User: How does a small helical protein grip a surface where acidic side chains, which prefer to stay in water, surround a few greasy ones? That is the problem at this site on a DUF6985 domain-containing protein, and the starting point is a 65-residue minibinder.

Target: MEINHQTFGKIKFNYGWTKDISLDIFNKHHVLKINIDADEDAEFEINQKKAYIFFENHIDEIAKEVDVAIVSYYDREISDIVSSYTNHKEKQYFLDIIGDKDKIYSLLQPKKIMFPLTFDENVEEFGFLCECDWDKENGIGIKFVNGVLSEIGYQDVLL

Starting binder: MSWKEYRRHFSREQLLIAQFIKNFLEITYRKIAKENGGVTKEGRRSVALLFESILFLMYLEIQKQ

Structure prediction before any mutation:
Amino acid sequence: MEINHQTFGKIKFNYGWTKDISLDIFNKHHVLKINIDADEDAEFEINQKKAYIFFENHIDEIAKEVDVAIVSYYDREISDIVSSYTNHKEKQYFLDIIGDKDKIYSLLQPKKIMFPLTFDENVEEFGFLCECDWDKENGIGIKFVNGVLSEIGYQDVLL
Amino acid sequence: MSWKEYRRHFSREQLLIAQFIKNFLEITYRKIAKENGGVTKEGRRSVALLFESILFLMYLEIQKQ
Repeated sequence: MEINHQTFGKIKFNYGWTKDISLDIFNKHHVLKINIDADEDAEFEINQKKAYIFFENHIDEIAKEVDVAIVSYYDREISDIVSSYTNHKEKQYFLDIIGDKDKIYSLLQPKKIMFPLTFDENVEEFGFLCECDWDKENGIGIKFVNGVLSEIGYQDVLL
Repeated sequence: MSWKEYRRHFSREQLLIAQFIKNFLEITYRKIAKENGGVTKEGRRSVALLFESILFLMYLEIQKQ
């Protein structure tokens, strides 16, 4: 089922409402999925619409903020993340590239931007889900709340 | 122990299951609310508490392993 929504544009129902978006992020052009949580009746909530409007109007600024935040996260957390890895050459490579944003970006695959239903109607939330070569099990989640990047970590930050 | 601490113990599969449950509870509540006077602040909070309870039960299951 596919509709043209006044706020979201052309979206199709596939376990929520989805569309593709092109985004320049991590020094590369990517195509991501947008997923907006709603039932087939397409009755979206006001806070979901406001979150999407903010995202669309500030997309370049949001991408730059995510670019910076991911490098900071990598540099801060990578030692702990790989501390238990048994492949010494792989582990050492991830440690050697600390501070090298271009190499860090090459290990990232942004996949999805989520616009969830929320427990609080005053919360405007969206988040990025990314895969990454240094931790294929846990990936990365980046959460924005009311226009502010509030949390970055494993994908569980988006729960 | 807070729900943020519980979720740190979840595997990727368990996080995907938790996400599915959250979406199911949110949509189901809104379907019921539509027939019963609409979504309320109290109803949203009740769904949040239910989801937090389910996360805690999932955490206890992980601890049994």

Model: It has to balance covering nonpolar surface against stripping water from charged groups. Every structure and binding outcome here comes from a computer prediction, and none is measured. Each round compares one binder substitution with the reference, meaning the best design so far.

User: What is the expected binding outcome of Ala48Glu?

Model: Probably improved binding, so this becomes the reference. On the binder's third helix, both alanine and glutamate rest against target Phe119. Nearby, binder Phe51 gains contact with target Leu159, which may help. However, binder Arg12, Lys22 and Lys34 each give up some contact, and binder Arg7 approaches the like-charged target Lys143, so the contacts only partly explain the gain.

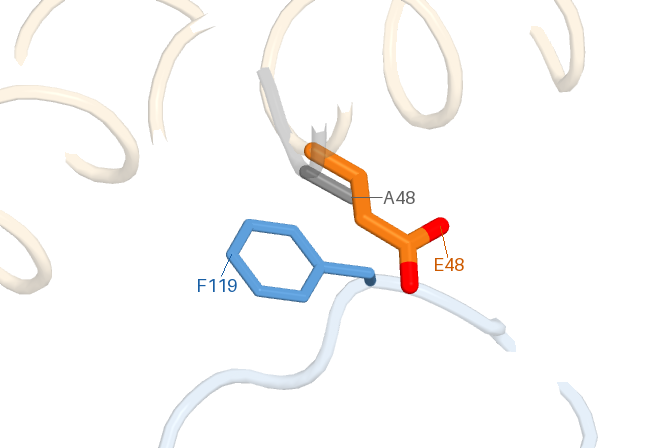
Ala48Glu beside target Phe119, with the old side chain gray, the new one orange and target residues blue. Throughout, dashed lines are the polar contacts of just the one model drawn; some don't hold up in repeat predictions, and the text doesn't count them.

User: True or false: the Ala18Trp variant would outperform the reference in binding the target.

Model: False, it is predicted to underperform badly. Ala18, on the binder's second helix, sits against target Leu159. With tryptophan, the binder cannot be placed reliably, perhaps because the large indole has no room where a methyl group fits.

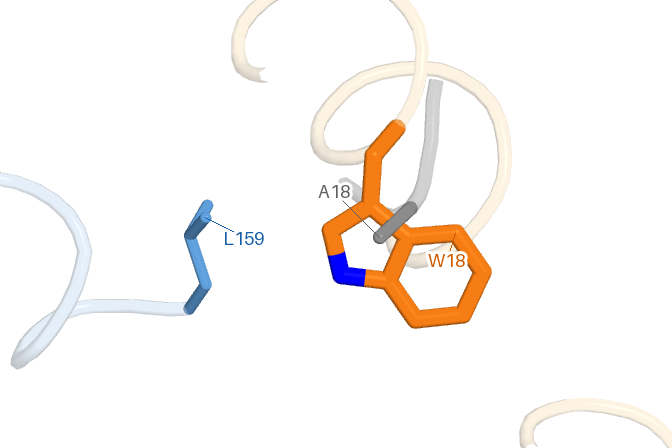
Ala18Trp beside target Leu159.

User: Would the Arg30Tyr variant outcompete the reference for the target?

Model: No, it is expected to lose heavily. From the second helix, binder Arg30 forms a salt bridge with target Glu45, lies against Leu117 and hydrogen-bonds to the backbone of Thr118. Tyrosine yields no dependable complex, plausibly because a neutral ring cannot replace that charge pairing.

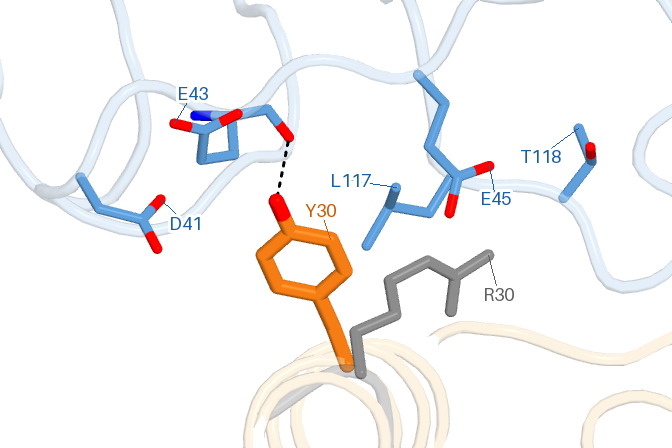
Arg30Tyr with target Asp41, Glu43, Glu45, Leu117 and Thr118.

User: True or false: Arg30Phe would cost the binder some of its binding.

Model: True, much of the predicted binding is lost. Phenylalanine offers neither a charge for target Glu45 nor a side-chain donor for the Thr118 backbone, and no convincing arrangement emerges. Nonpolar bulk seems a poor replacement for those polar links.

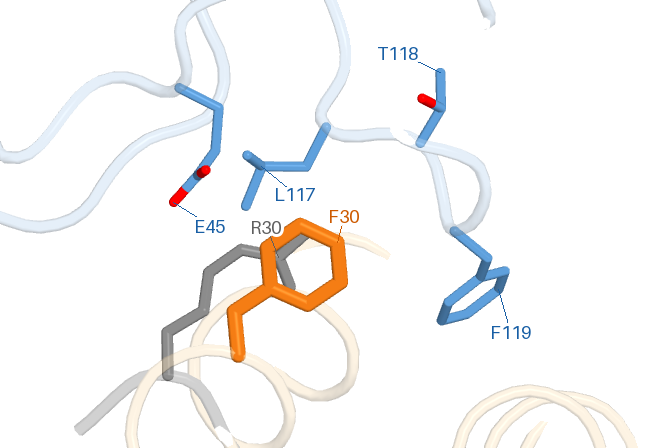
Arg30Phe with target Glu45, Leu117, Thr118 and Phe119.

User: Pick the word for the Ala18Phe variant's binding: stronger or weaker?

Model: Much weaker, in the prediction. The ring still touches target Leu159, but binder Lys22 loses its contact with that leucine, and binder Arg44 leaves target Glu121. Together with the tryptophan result, this suggests that bulk at position 18 disturbs the surrounding fit.

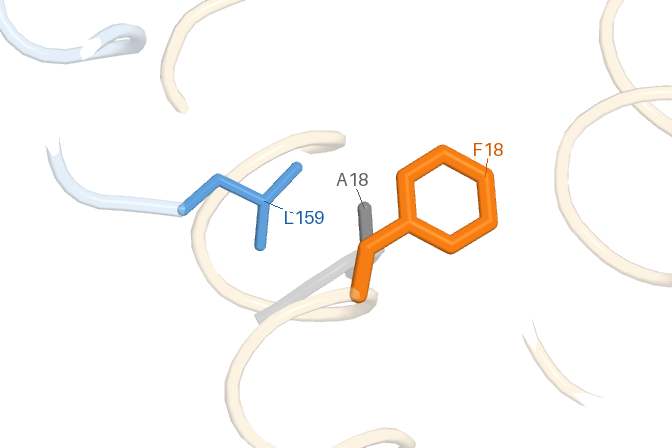
Ala18Phe beside target Leu159.

User: What outcome is expected from Lys34Glu?

Model: Probably greatly diminished binding. Lys34, on the binder's second helix, forms a salt bridge with target Glu43. Reversing the charge leaves the binder's placement uncertain, likely because an acid now faces an acidic loop.

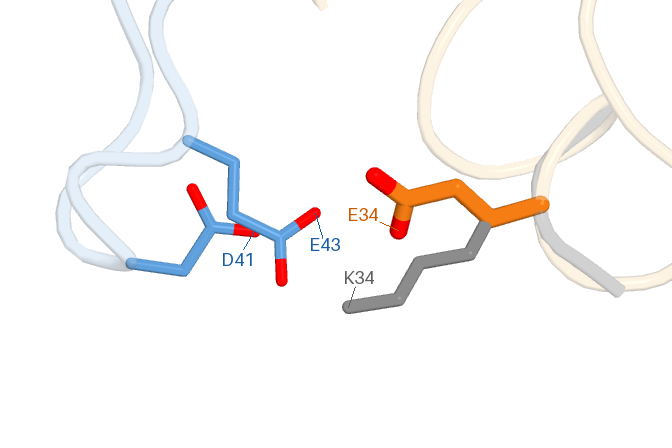
Lys34Glu laid onto the reference pose, near target Asp41 and Glu43.

User: True or false: Glu48Ile would outperform the reference.

Model: False, its computed binding falls far short. Binder Glu48 leans on target Phe119, whereas isoleucine gives no trustworthy complex. A greasy residue might seem suited to an aromatic neighbor, so that contact does not explain the result. Branching close to the helix backbone is one possible cause.

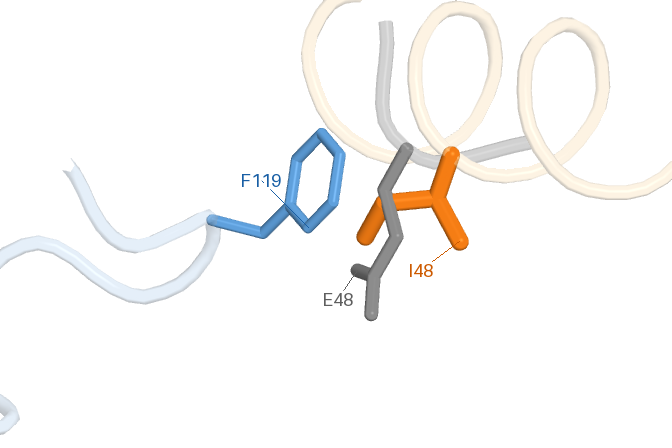
Glu48Ile beside target Phe119.

User: Would Arg8Tyr outcompete the reference?

Model: No, it is predicted to lose by a wide margin. Arg8, on the binder's first helix, only grazes target Asp156, yet the tyrosine variant has no reliable placement. So faint a contact explains little, though losing a positive charge near an acidic surface could matter.

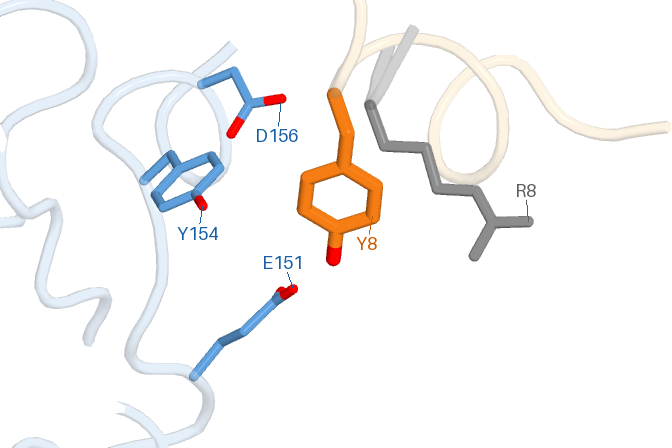
Arg8Tyr with target Glu151, Tyr154 and Asp156.

User: True or false: Lys22Met would cost some binding.

Model: True, and the modelled loss is large. Lys22, on the binder's second helix, lies against target Phe119 and Leu159. Methionine has a similar reach but produces no credible complex, suggesting that lysine's charged tip matters as well as its carbon chain.

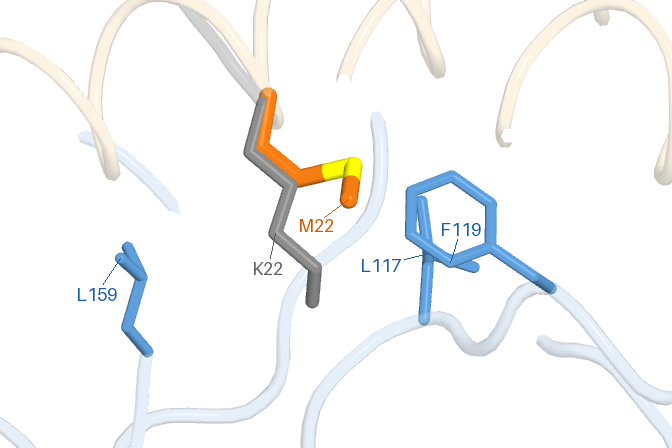
Lys22Met laid onto the reference pose, near target Leu117, Phe119 and Leu159.

User: Is binding stronger or weaker with Gln19Tyr?

Model: Weaker, as computed. Gln19, on the binder's second helix, touches target Leu159. Tyrosine keeps that contact, hydrogen-bonds to the same leucine's backbone and reaches target Leu158, while binder Arg12 gains a hydrogen bond to the backbone of target Glu137. These additions do not explain the decline: more contacts need not mean a better design.

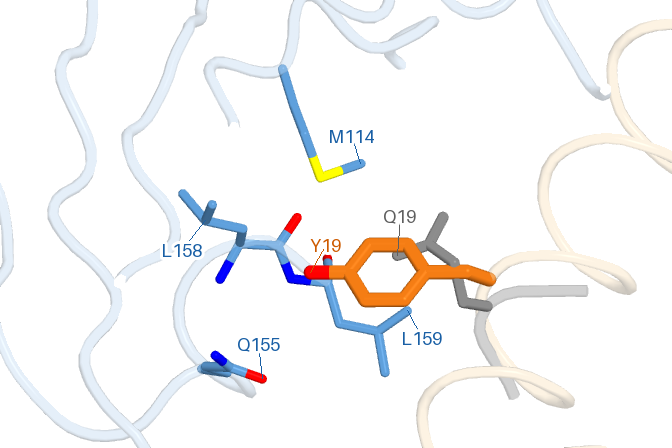
Gln19Tyr with target Met114, Gln155, Leu158 and Leu159.

User: What is the expected outcome of Phe51Tyr?

Model: Probably sharply diminished binding. Phe51, on the binder's third helix, nestles against target Phe119 and Leu159. Adding just a hydroxyl leaves the complex poorly defined, perhaps because that group crowds its nonpolar neighbors or sheds water without finding a partner.

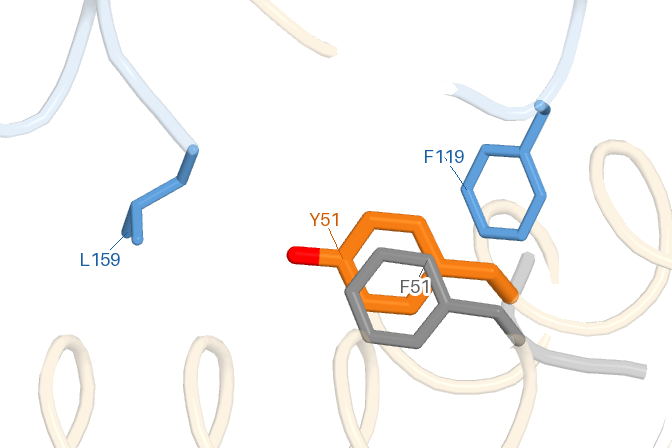
Phe51Tyr beside target Phe119 and Leu159.

User: True or false: Arg12Gln would bind the target better than the reference does.

Model: False, it is expected to do far worse. Arg12, on the binder's second helix, hydrogen-bonds to the backbone of target Lys136. Glutamine instead bonds to target Gln155 and the Glu137 backbone. Hydrogen bonding alone appears insufficient, so arginine's charge or length may be what counts.

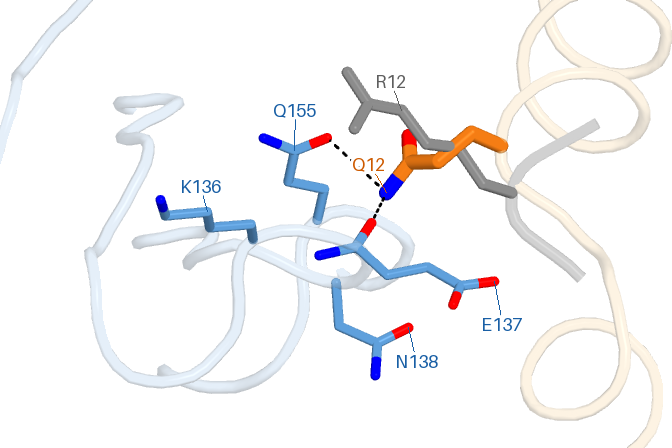
Arg12Gln with target Lys136, Glu137, Asn138 and Gln155.

User: Would Arg30Pro outcompete the reference?

Model: No, the prediction puts it far behind. Proline cannot reproduce arginine's links to target Glu45 and Thr118, and no clear binding geometry results. It also lacks the backbone amide hydrogen that a helix uses, so it may distort the second helix.

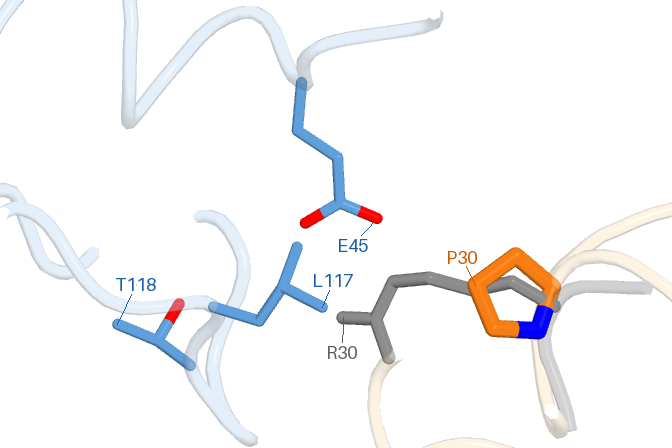
Arg30Pro laid onto the reference pose, near target Glu45, Leu117 and Thr118.

User: True or false: Arg30Asn would cost the binder some of its grip.

Model: True, predicted binding drops steeply. Asparagine hydrogen-bonds to target Glu45 but lacks arginine's salt bridge and its contacts with Leu117 and Thr118. Binder Arg44 also lets go of target Thr118 and Glu121. All the replacements at position 30 point to a need for a long, positive side chain.

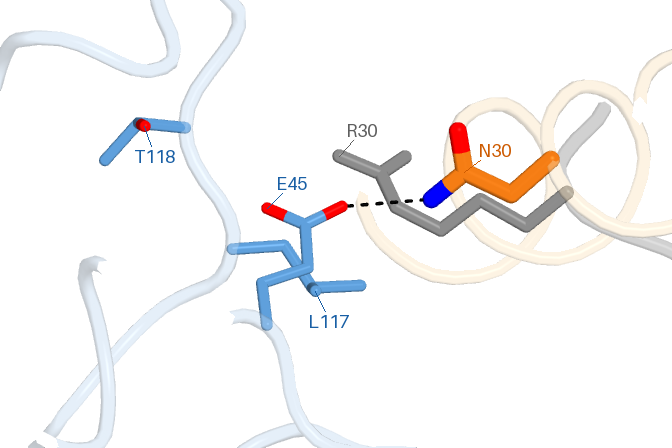
Arg30Asn with target Glu45, Leu117 and Thr118.

User: Stronger or weaker: which describes Arg12Gly?

Model: Far weaker, as modelled. The hydrogen bond to the backbone of target Lys136 disappears, and glycine makes no lasting contact. Binder Gln19 gains a hydrogen bond to target Asp37, and binder Arg7 moves clear of target Lys143, but apparently neither compensates. As with glutamine, the missing charge or reach may be responsible.

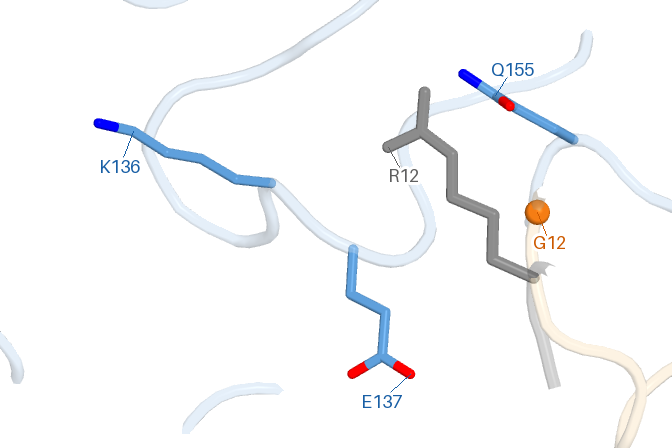
Arg12Gly with target Lys136, Glu137 and Gln155.

User: What should be expected of Ile27Glu?

Model: Probably much poorer binding. Ile27, on the binder's second helix, rests against target Asp39. The glutamate variant cannot be positioned with confidence, plausibly because it would bring negative charges together.

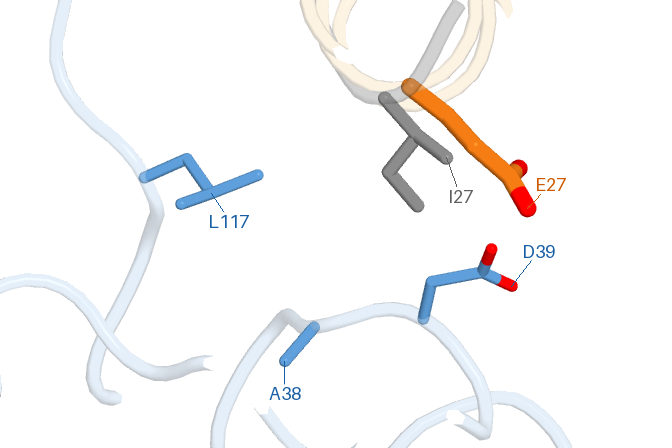
Ile27Glu laid onto the reference pose, near target Ala38, Asp39 and Leu117.

User: True or false: Glu26Ile would outperform the reference.

Model: True, by a large predicted margin, and it joins Ala48Glu in the new reference. Glu26, on the binder's second helix, lies against target Leu117 and Phe119 and hydrogen-bonds to the Thr118 backbone. Isoleucine gives up that bond and fits against all of these residues, likely covering the greasy patch without the cost of burying an acid.

The binder's first helix gains contacts too. Trp3 meets target Phe119, Arg7 hydrogen-bonds to the backbone of target Leu159, and Arg8 forms a salt bridge with target Glu151.

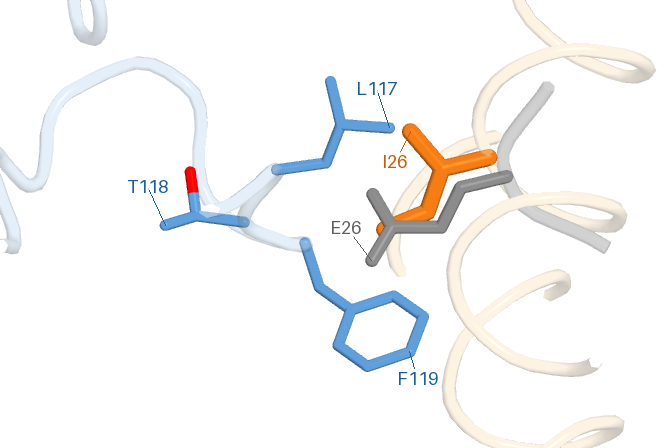
Glu26Ile with target Leu117, Thr118 and Phe119.

User: Would Trp3Tyr outcompete this reference?

Model: Plausibly not; they look evenly matched in the prediction, so the reference stays. Binder Trp3 touches target Phe119 and Leu159, while the smaller tyrosine only brushes Leu159. Binder Arg7 also loses its hydrogen bond to that leucine. In possible compensation, binder Leu55 reaches Leu159, and binder Lys4 and Arg7 no longer sit near the positive target Lys143.

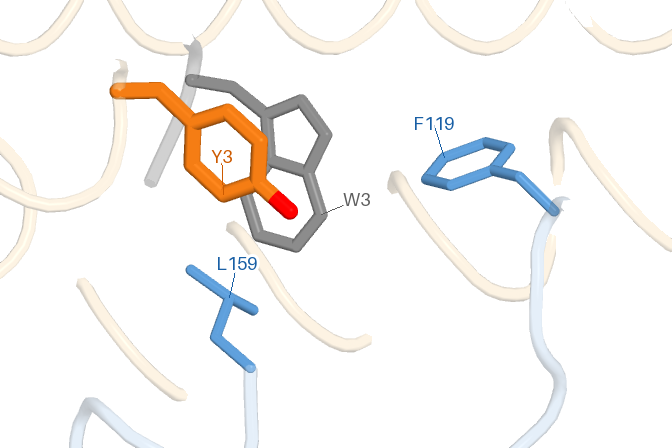
Trp3Tyr beside target Phe119 and Leu159.

User: True or false: Ser46Arg would cost some binding.

Model: False; predicted binding is retained at about the same level, and the substitution is not carried forward. Neither side chain at this third-helix position engages the target consistently, which may be why. Binder Arg8 loses its salt bridge with target Glu151 at no evident cost.

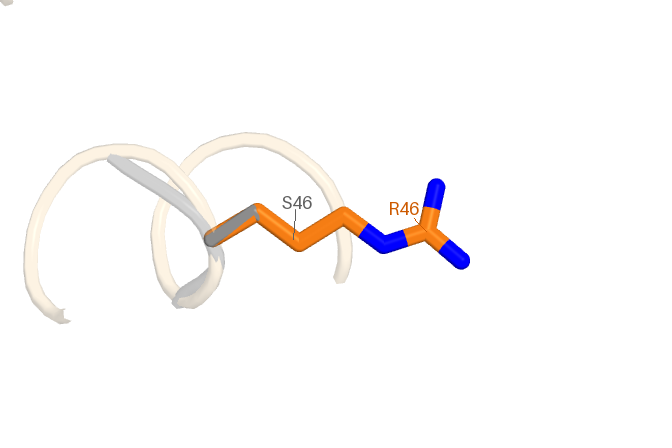
Ser46Arg, with no target residue close enough to draw.

User: Which design is best overall?

Model: Glu26Ile + Ala48Glu, which has a confidently modelled interface and far better predicted binding than the starting design.

Final binder: MSWKEYRRHFSREQLLIAQFIKNFLIITYRKIAKENGGVTKEGRRSVELLFESILFLMYLEIQKQ

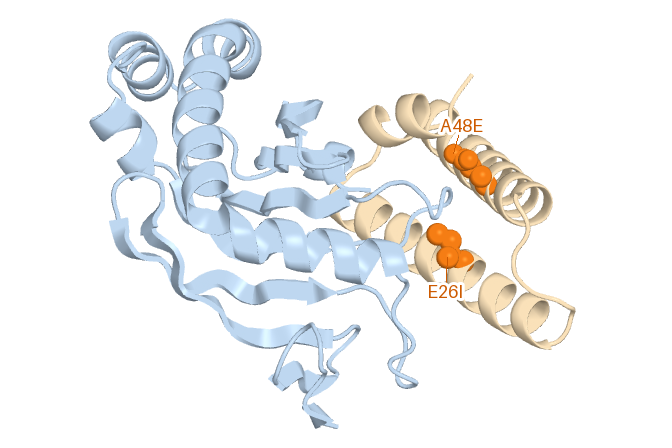
The whole final complex, with the target pale blue, the binder pale orange and the side chains of Glu26Ile + Ala48Glu as orange spheres.

User: What does this target want from a binder?

Model: The predictions favor a snug, largely nonpolar center over target Leu117, Phe119 and Leu159. On the binder, that means isoleucine at 26, phenylalanine at 51 and a small alanine at 18. Greasier is not always better, since lysine is preferred to methionine at 22, and glutamate to alanine or isoleucine at 48.

Around that center, they favor long, positive side chains. In the final model, binder Arg30 pairs with target Glu45, binder Lys34 with target Glu43, and binder Arg12 with target Glu131. Arginine also beats tyrosine at 8, although its salt bridge seems dispensable. Binder Arg7, Lys31 and Arg44 form further salt bridges that no round tests directly, while positions 3 and 46 tolerate the substitutions tried.

The predictions argue against aromatic bulk at binder position 18, tyrosine at 19 or 51, neutral replacements at 12 or 30, and acids at 27 or 34, where the binder faces the target's acidic loop.